The site on the flagellar protein FliS poses a mixed chemical problem: its helices place greasy isoleucines and leucines among charged lysines, glutamates and an arginine. A binder, here a nanobody, has to deal with both kinds of surface at once.

Target sequence: MENIQNNAENLSESTSTKSPVDDLVNEKALKSIKIIEKLLKEMHKDIKELINLENLEKGTEAVKEKSMRITKICMALQSTLDHENGGIVAHHLDHLYKHIRYAVVRVRDEHDFSLLQSAEKVTAEINQGWQKIADSAAA

Starting nanobody: QLQLVESGGGLVQAGGSMRLSCAASGSFRGGPVGWHRQAPGKQRELVAAIVVGISFYDDSVKGRFTISRDNTKNTVYLQMNSLKVEDTAVYYCARLTLNSAKADYWGQGTQVTVSS

Modelled complex:
């Protein structure tokens, strides 16, 4: 028995004749999803790097740069939330981004790294959820 | 109020280089910016974007085009190298909303023509 996915072509005839408008809509949605995906991955990397800076030197220029970048990425991601149509999910994500921002402010202003492990876990969960959305849109 | 002024387009031979500029006033500074293009007979497409210092490129231009920002001049650049005939298009600078990669504000566009 070969892969059942090879027969999906017969079921997709309506999608195989996509109009230019349908292609444009799919293209814009996919590019937006990819931009958000990259922002989330970069923020996660920055948080991991910030955690590692605790062992080197608190208050360094590197700590300030990473903290600023994470904050800016969070603000950009929060600006993508659709509170009118996203309901409880948009509200929950906004809360999680605020948690990440608070954790980074604690590092910058109080030299308190204790919340960064939580921030890293939250960011990983958002990344995983977003990856599922990105995989579904590409399929 | 945001105003966008594009410059730098023109005629160039295949394999050549060209730099586009997008100068802005007002709130453009630091916000997401994209370069879009519209080739003859095609829909407008996002080619490159810069968001909080992070660059994104369409696969068709990756490795050949570079987006950059000069905050002191409130200007975003698109450096285009190894140009191909299929890069021929009107190029638009725009501020982006990330929800749908839609542009909120558009420049007037600048024509780039790549001759073989």
């Amino acid at each position: 028995m070969e892969n059942i996915q090879n027969n999906a072509e017969n079921l997709s005839e309506s999608t195989s004749t996509k109009s230019p408008v349908d292609d444009l809509v799919n293209e814009k949605a996919l590019k937006s999803i990819k931009i958000i995906e990259k922002l989330l991955k970069e923020m996660h990397k920055d948080i991991k790097e910030l955690i590692n800076l605790e062992n080197l030197e608190k208050g360094t220029e590197a700590v300030k740069e990473k903290s600023m970048r994470i904050t800016k990425i969070c603000m950009a991601l929060q600006s993508t939330l659709d509170h009118e149509n996203g309901g409880i999910v948009a509200h929950h994500l906004d809360h999680l981004y605020k948690h990440i921002r608070y954790a980074v402010v604690r590092v910058r202003d109080e030299h308190d790294f204790s919340l960064l492990q939580s921030a890293e876990k939250v960011t990983a969960e958002i990344n995983q959820g977003w990856q599922k959305i990105a995989d579904s849109a590409a399929a | 109020q945001l105003q966008l002024v594009e410059s730098g387009g023109g005629l160039v031979q295949a394999g050549g280089s060209m730099r586009l500029s997008c100068a802005a006033s007002g709130s453009f500074r630091g916000g997401p910016v994209g370069w879009h293009r519209q080739a003859p007979g095609k829909q407008r497409e996002l080619v490159a974007a810069i968001v909080v210092g992070i660059s994104f490129y369409d696969d068709s231009v990756k490795g050949r085009f570079t987006i950059s920002r000069d905050n002191t001049k409130n200007t975003v650049y698109l450096q285009m190298n190894s140009l191909k005939v299929e890069d021929t298009a009107v190029y638009y600078c725009a501020r982006l909303t990330l929800n749908s990669a839609k542009a909120d504000y558009w420049g007037q566009g600048t024509q780039v023509t790549v001759s073989s």

Residues are numbered sequentially along each chain, not by an antibody scheme. Every structure here, and every gain, loss or tie, is a computational estimate rather than a measurement.

## Round 1: I54 and F56

Q: Does the variant with I54→L and F56→A gain or lose affinity relative to the starting nanobody?

A: It is predicted to lose a great deal. In CDR2, I54 rests against the target's K38, E42, R69 and I73, while F56 covers the target's I35, K38 and L39. The variant has no reliable pose. Lost hydrophobic packing is a plausible cause, though neither replacement can be blamed alone.

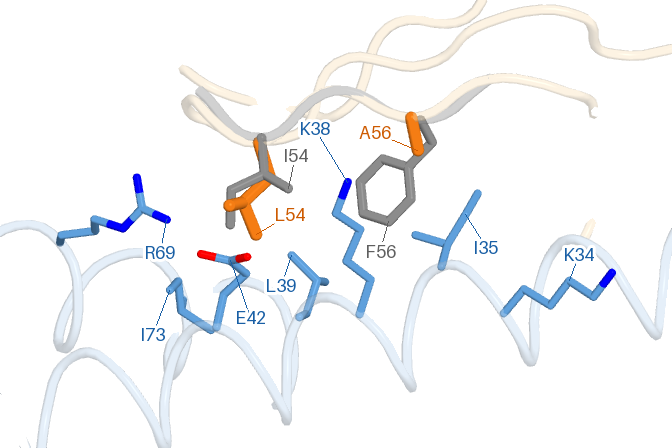
I54→L and F56→A laid onto the earlier pose near target I35, K38, L39 and I73, with old side chains gray, new ones orange and target residues blue. Only one of the repeated predictions is pictured each time, with dashes for its possible hydrogen bonds; the text counts only contacts that most of the models share.

## Round 2: F56 and N99

Q: Do F56→M and N99→Q make the binder stick better?

A: No, predicted binding is much worse. Methionine removes the ring beside target I35 and L39. Glutamine lengthens N99, a CDR3 residue that hydrogen-bonds with target S32 and T80. Either change might explain why the variant cannot be placed confidently.

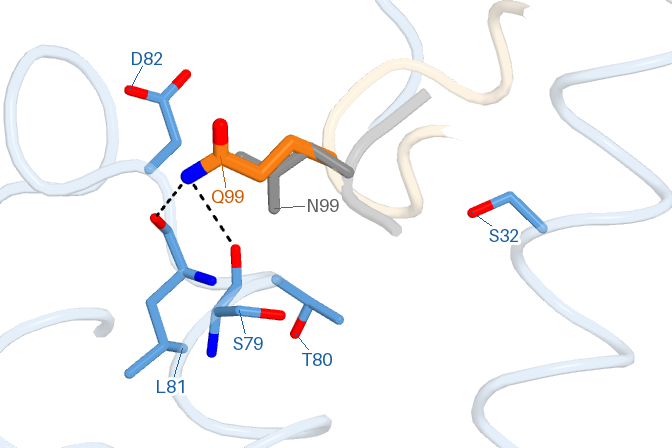
N99→Q near target S32, S79 and T80.

## Round 3: S100

Q: Does S100→L leave binding better or worse?

A: Far worse, in the model. S100 in CDR3 only grazes target K28 and S32, yet with leucine no dependable pose emerges. Those faint contacts do not explain so large a loss.

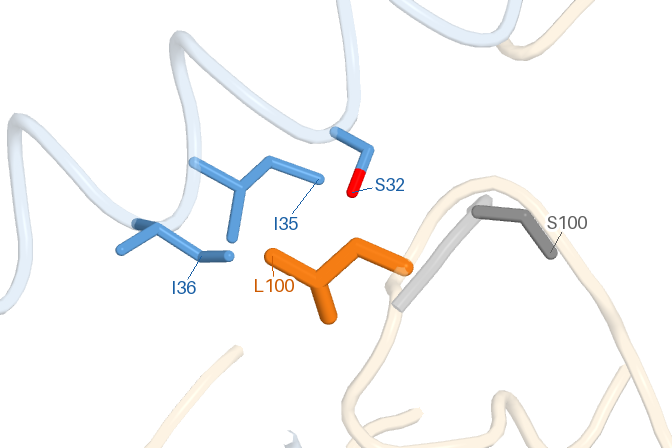
S100→L laid onto the earlier pose near target S32, I35 and I36.

## Round 4: I54 and F56

Q: Would I54→V with F56→L be expected to raise or lower binding?

A: Lower it sharply, most likely. Both side chains stay hydrophobic but shrink, and the complex becomes uncertain. Greasiness alone seems insufficient to cover target I35, L39 and I73; size and shape probably matter too.

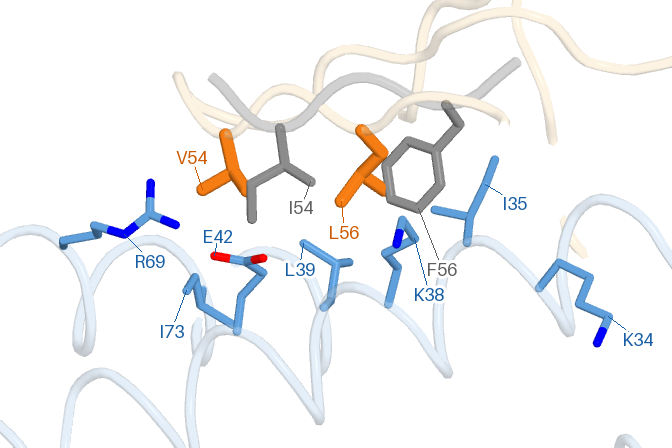
I54→V and F56→L near target I35, K38, L39 and I73.

## Round 5: V52 and L98

Q: Do V52→D and L98→S push affinity up or down?

A: Far down, by prediction. V52 in CDR2 lies against target K72 and I73. L98 in CDR3 touches target T80 and makes a backbone hydrogen bond to target S32. Making both polar probably sacrifices packing, and no trustworthy pose remains.

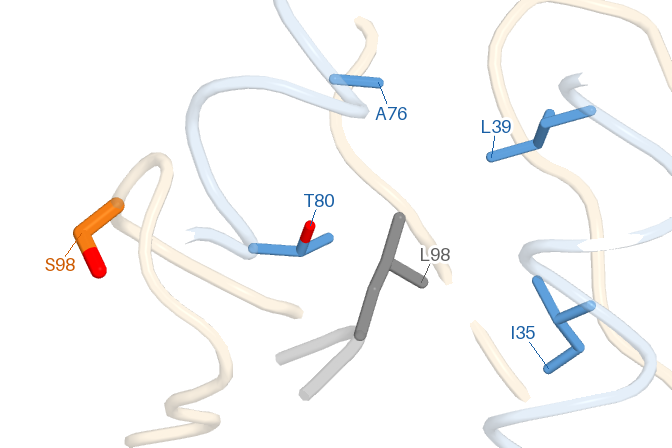
L98→S laid onto the earlier pose near target I35, A76 and T80.

## Round 6: L98

Q: What happens to binding with L98→F?

A: Computed binding decreases steeply. Phenylalanine keeps the hydrophobic character that leucine presents to target T80, but the model cannot settle on a complex. The larger, rigid ring may fit this spot poorly.

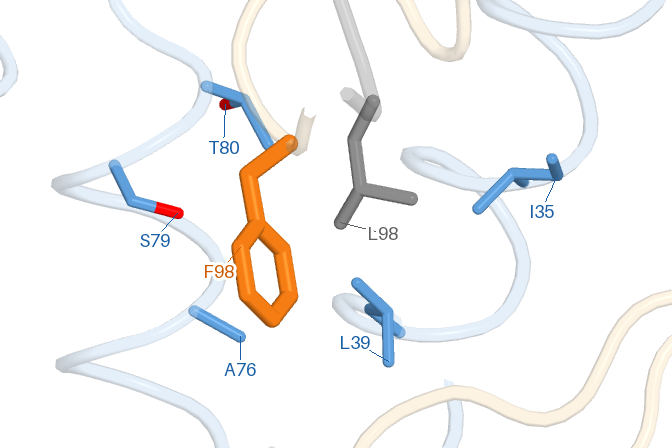
L98→F near target I35, A76, S79 and T80.

## Round 7: A101

Q: Does the A101→V variant gain or lose affinity?

A: Neither, as predicted. Alanine in CDR3 brushes target K28 and S32, whereas valine leans on K28. That extra packing apparently adds little, and the starting nanobody remains the best design so far.

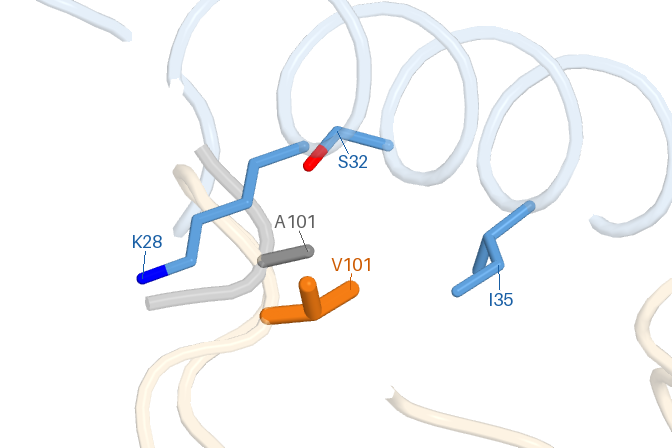
A101→V near target K28, S32 and I35.

## Round 8: G53

Q: Does G53→D make the binder stick better?

A: Yes, predicted binding improves greatly. This CDR2 glycine has no lasting contact, while aspartate forms a salt bridge with target R69. The gain probably comes from pairing opposite charges without giving up a packing side chain. D53 is carried forward.

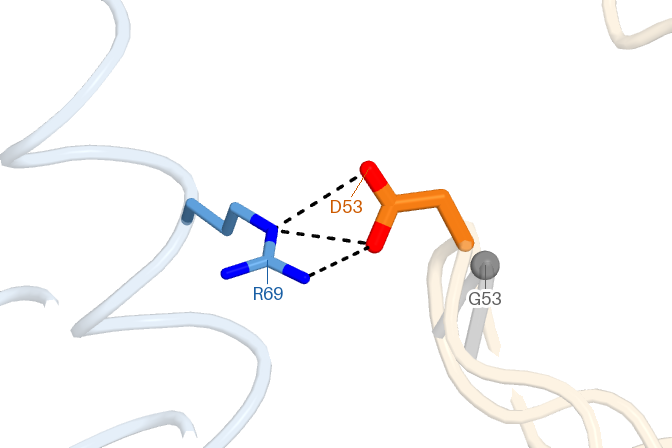
G53→D near target R69.

## Round 9: N99

Q: Does N99→F leave binding better or worse than in the best design so far?

A: Neither; modelled binding looks about equal. In the current model, N99 hydrogen-bonds to the backbone of target E2. Phenylalanine instead nestles against target A29, S32, I33, I36 and W130, with a backbone hydrogen bond to S32. The binder's L98 trades its own bond to S32 for packing, and its S100 gains a backbone bond to target K28. These exchanges may cancel, and N99 stays.

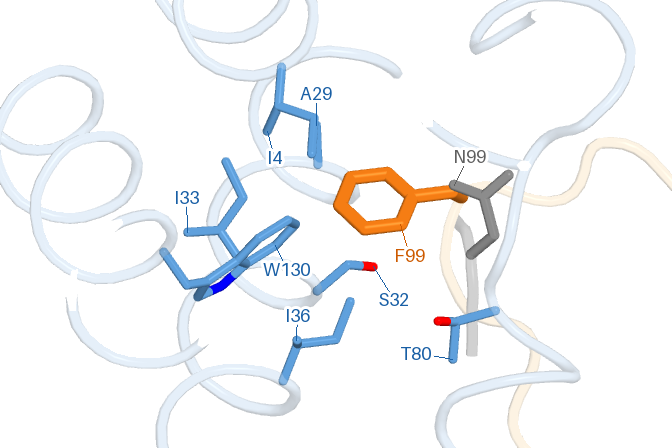
N99→F near target A29, S32, I33, I36 and W130.

## Round 10: I54

Q: Would I54→Y be expected to raise or lower binding?

A: Lower it greatly, most likely. I54 sits among target K38, L39, E42, R69 and I73, and tyrosine yields no convincing pose. This lone replacement shows that the position is sensitive, perhaps because the space suits isoleucine's particular shape.

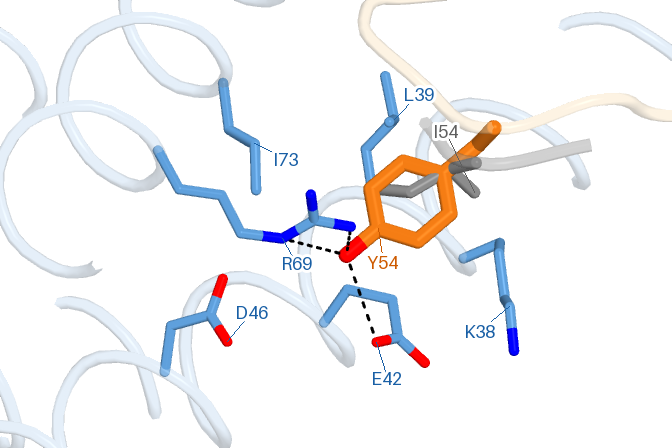
I54→Y near target K38, L39, E42, R69 and I73.

## Round 11: F56 and K102

Q: Do F56→W and K102→D push affinity up or down?

A: Up, by prediction. Tryptophan keeps the contact with target I35 and exchanges K38 and L39 for K31. In CDR3, K102 has no steady partner, whereas aspartate forms a salt bridge with target K28. The broader ring, the charge reversal or both could be responsible, and both are carried forward.

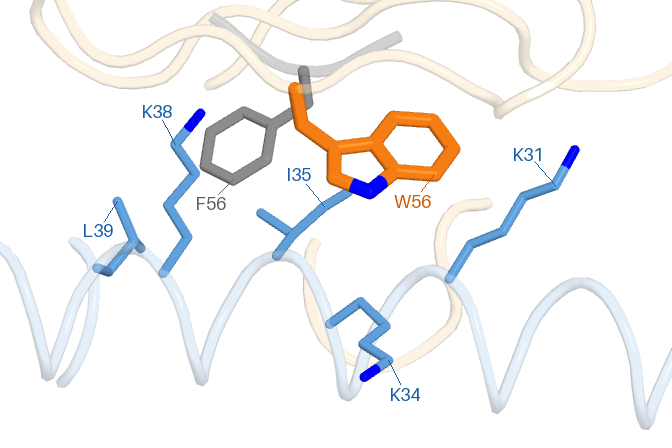
F56→W near target K31, I35, K38 and L39.

## Round 12: S55

Q: What happens to binding with S55→D?

A: Computed binding stays put. Aspartate keeps this CDR2 position's backbone hydrogen bond to target K38 and adds a salt bridge to it. The cost of pulling water away from the charges may offset their attraction. S55 stays.

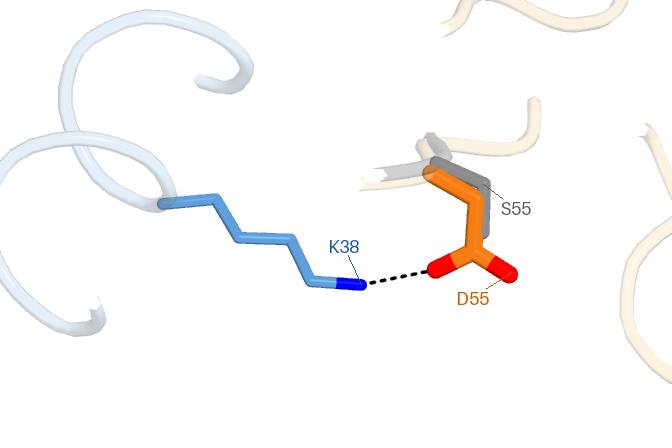
S55→D near target K38.

## Round 13: I54 and N99

Q: Does the variant with I54→E and N99→Q gain or lose affinity?

A: It is predicted to lose heavily. Glutamate forms salt bridges with target K38 and R69, but gives up isoleucine's packing on L39 and I73 and approaches the like-charged E42. Glutamine still touches target T80 but lacks asparagine's hydrogen bonds to S32 and T80. Together, these costs seem to outweigh the new bridges.

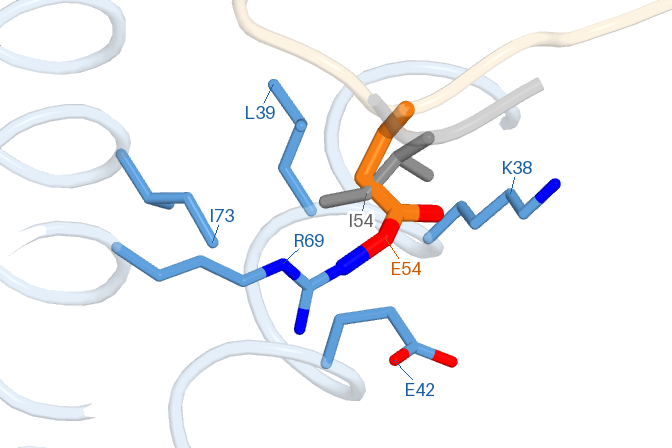
I54→E near target K38, L39, E42, R69 and I73.

## Round 14: W56

Q: Does W56→E make the binder stick better?

A: No, it makes predicted binding worse. Glutamate still touches target I35 and pairs with K38, but loses tryptophan's contact with K31. A salt bridge appears to be a poor substitute for a broad aromatic surface here.

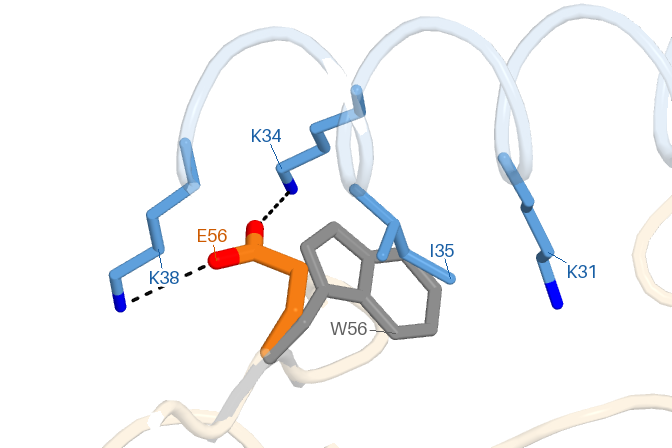
W56→E near target K31, I35 and K38.

## Round 15: V51

Q: Does V51→Y leave binding better or worse?

A: Much worse, in the model. Valine in CDR2 touches target L39, and tyrosine reaches I35 as well. However, the binder's V52 loses target I73, and its L98 shifts to target S79, losing T80 and the hydrogen bond to S32. The bulky ring probably nudges both loops out of place.

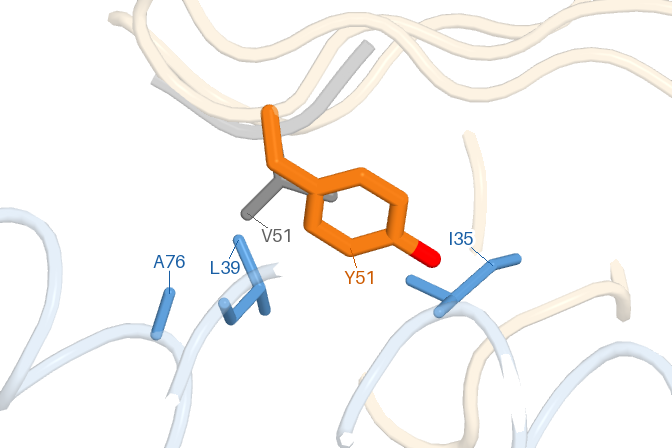
V51→Y near target I35, L39 and A76.

## Round 16: G31 and S100

Q: Would G31→Y with S100→N be expected to raise or lower binding?

A: Neither; it would likely leave binding unchanged. The binder's position 31, in CDR1, has no steady contact either way. Where S100 only skims the target, asparagine meets target A29 and makes a backbone hydrogen bond to S32. The binder's L98 gains packing on target I35, while its N99 loses packing on T80, possibly an even trade. Neither replacement is kept.

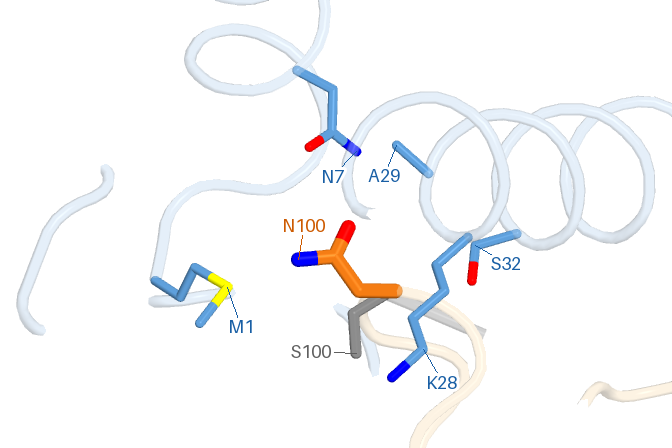
S100→N near target K28, A29 and S32.

## What this target wants

The best design overall carries G53→D, F56→W and K102→D, and is predicted to bind far better than the start.

Final nanobody: QLQLVESGGGLVQAGGSMRLSCAASGSFRGGPVGWHRQAPGKQRELVAAIVVDISWYDDSVKGRFTISRDNTKNTVYLQMNSLKVEDTAVYYCARLTLNSADADYWGQGTQVTVSS

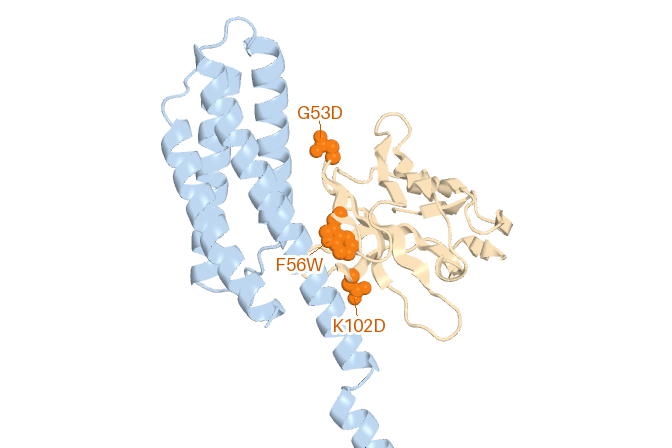
The final complex, with the target pale blue, the binder pale orange and side chains that differ from the start as orange spheres.

The predictions favor a closely fitted hydrophobic core in CDR2: compact V51 and V52 and isoleucine at 54 over target L39 and I73, with an aromatic ring at 56 on target I35. In CDR3, they favor keeping L98 against target S32 and T80, while position 99 accepts asparagine or phenylalanine. The framework's L46 and D58 hold target K31, although neither is tested.

Around that core, the predictions favor acidic side chains where an idle position faces a positive charge: D53 opposite target R69 and, less certainly, D102 opposite target K28. They disfavor bulkier residues at 51, 54 and 98, leucine at 100, and trading core packing for charge. An added contact or salt bridge does not by itself promise better predicted binding.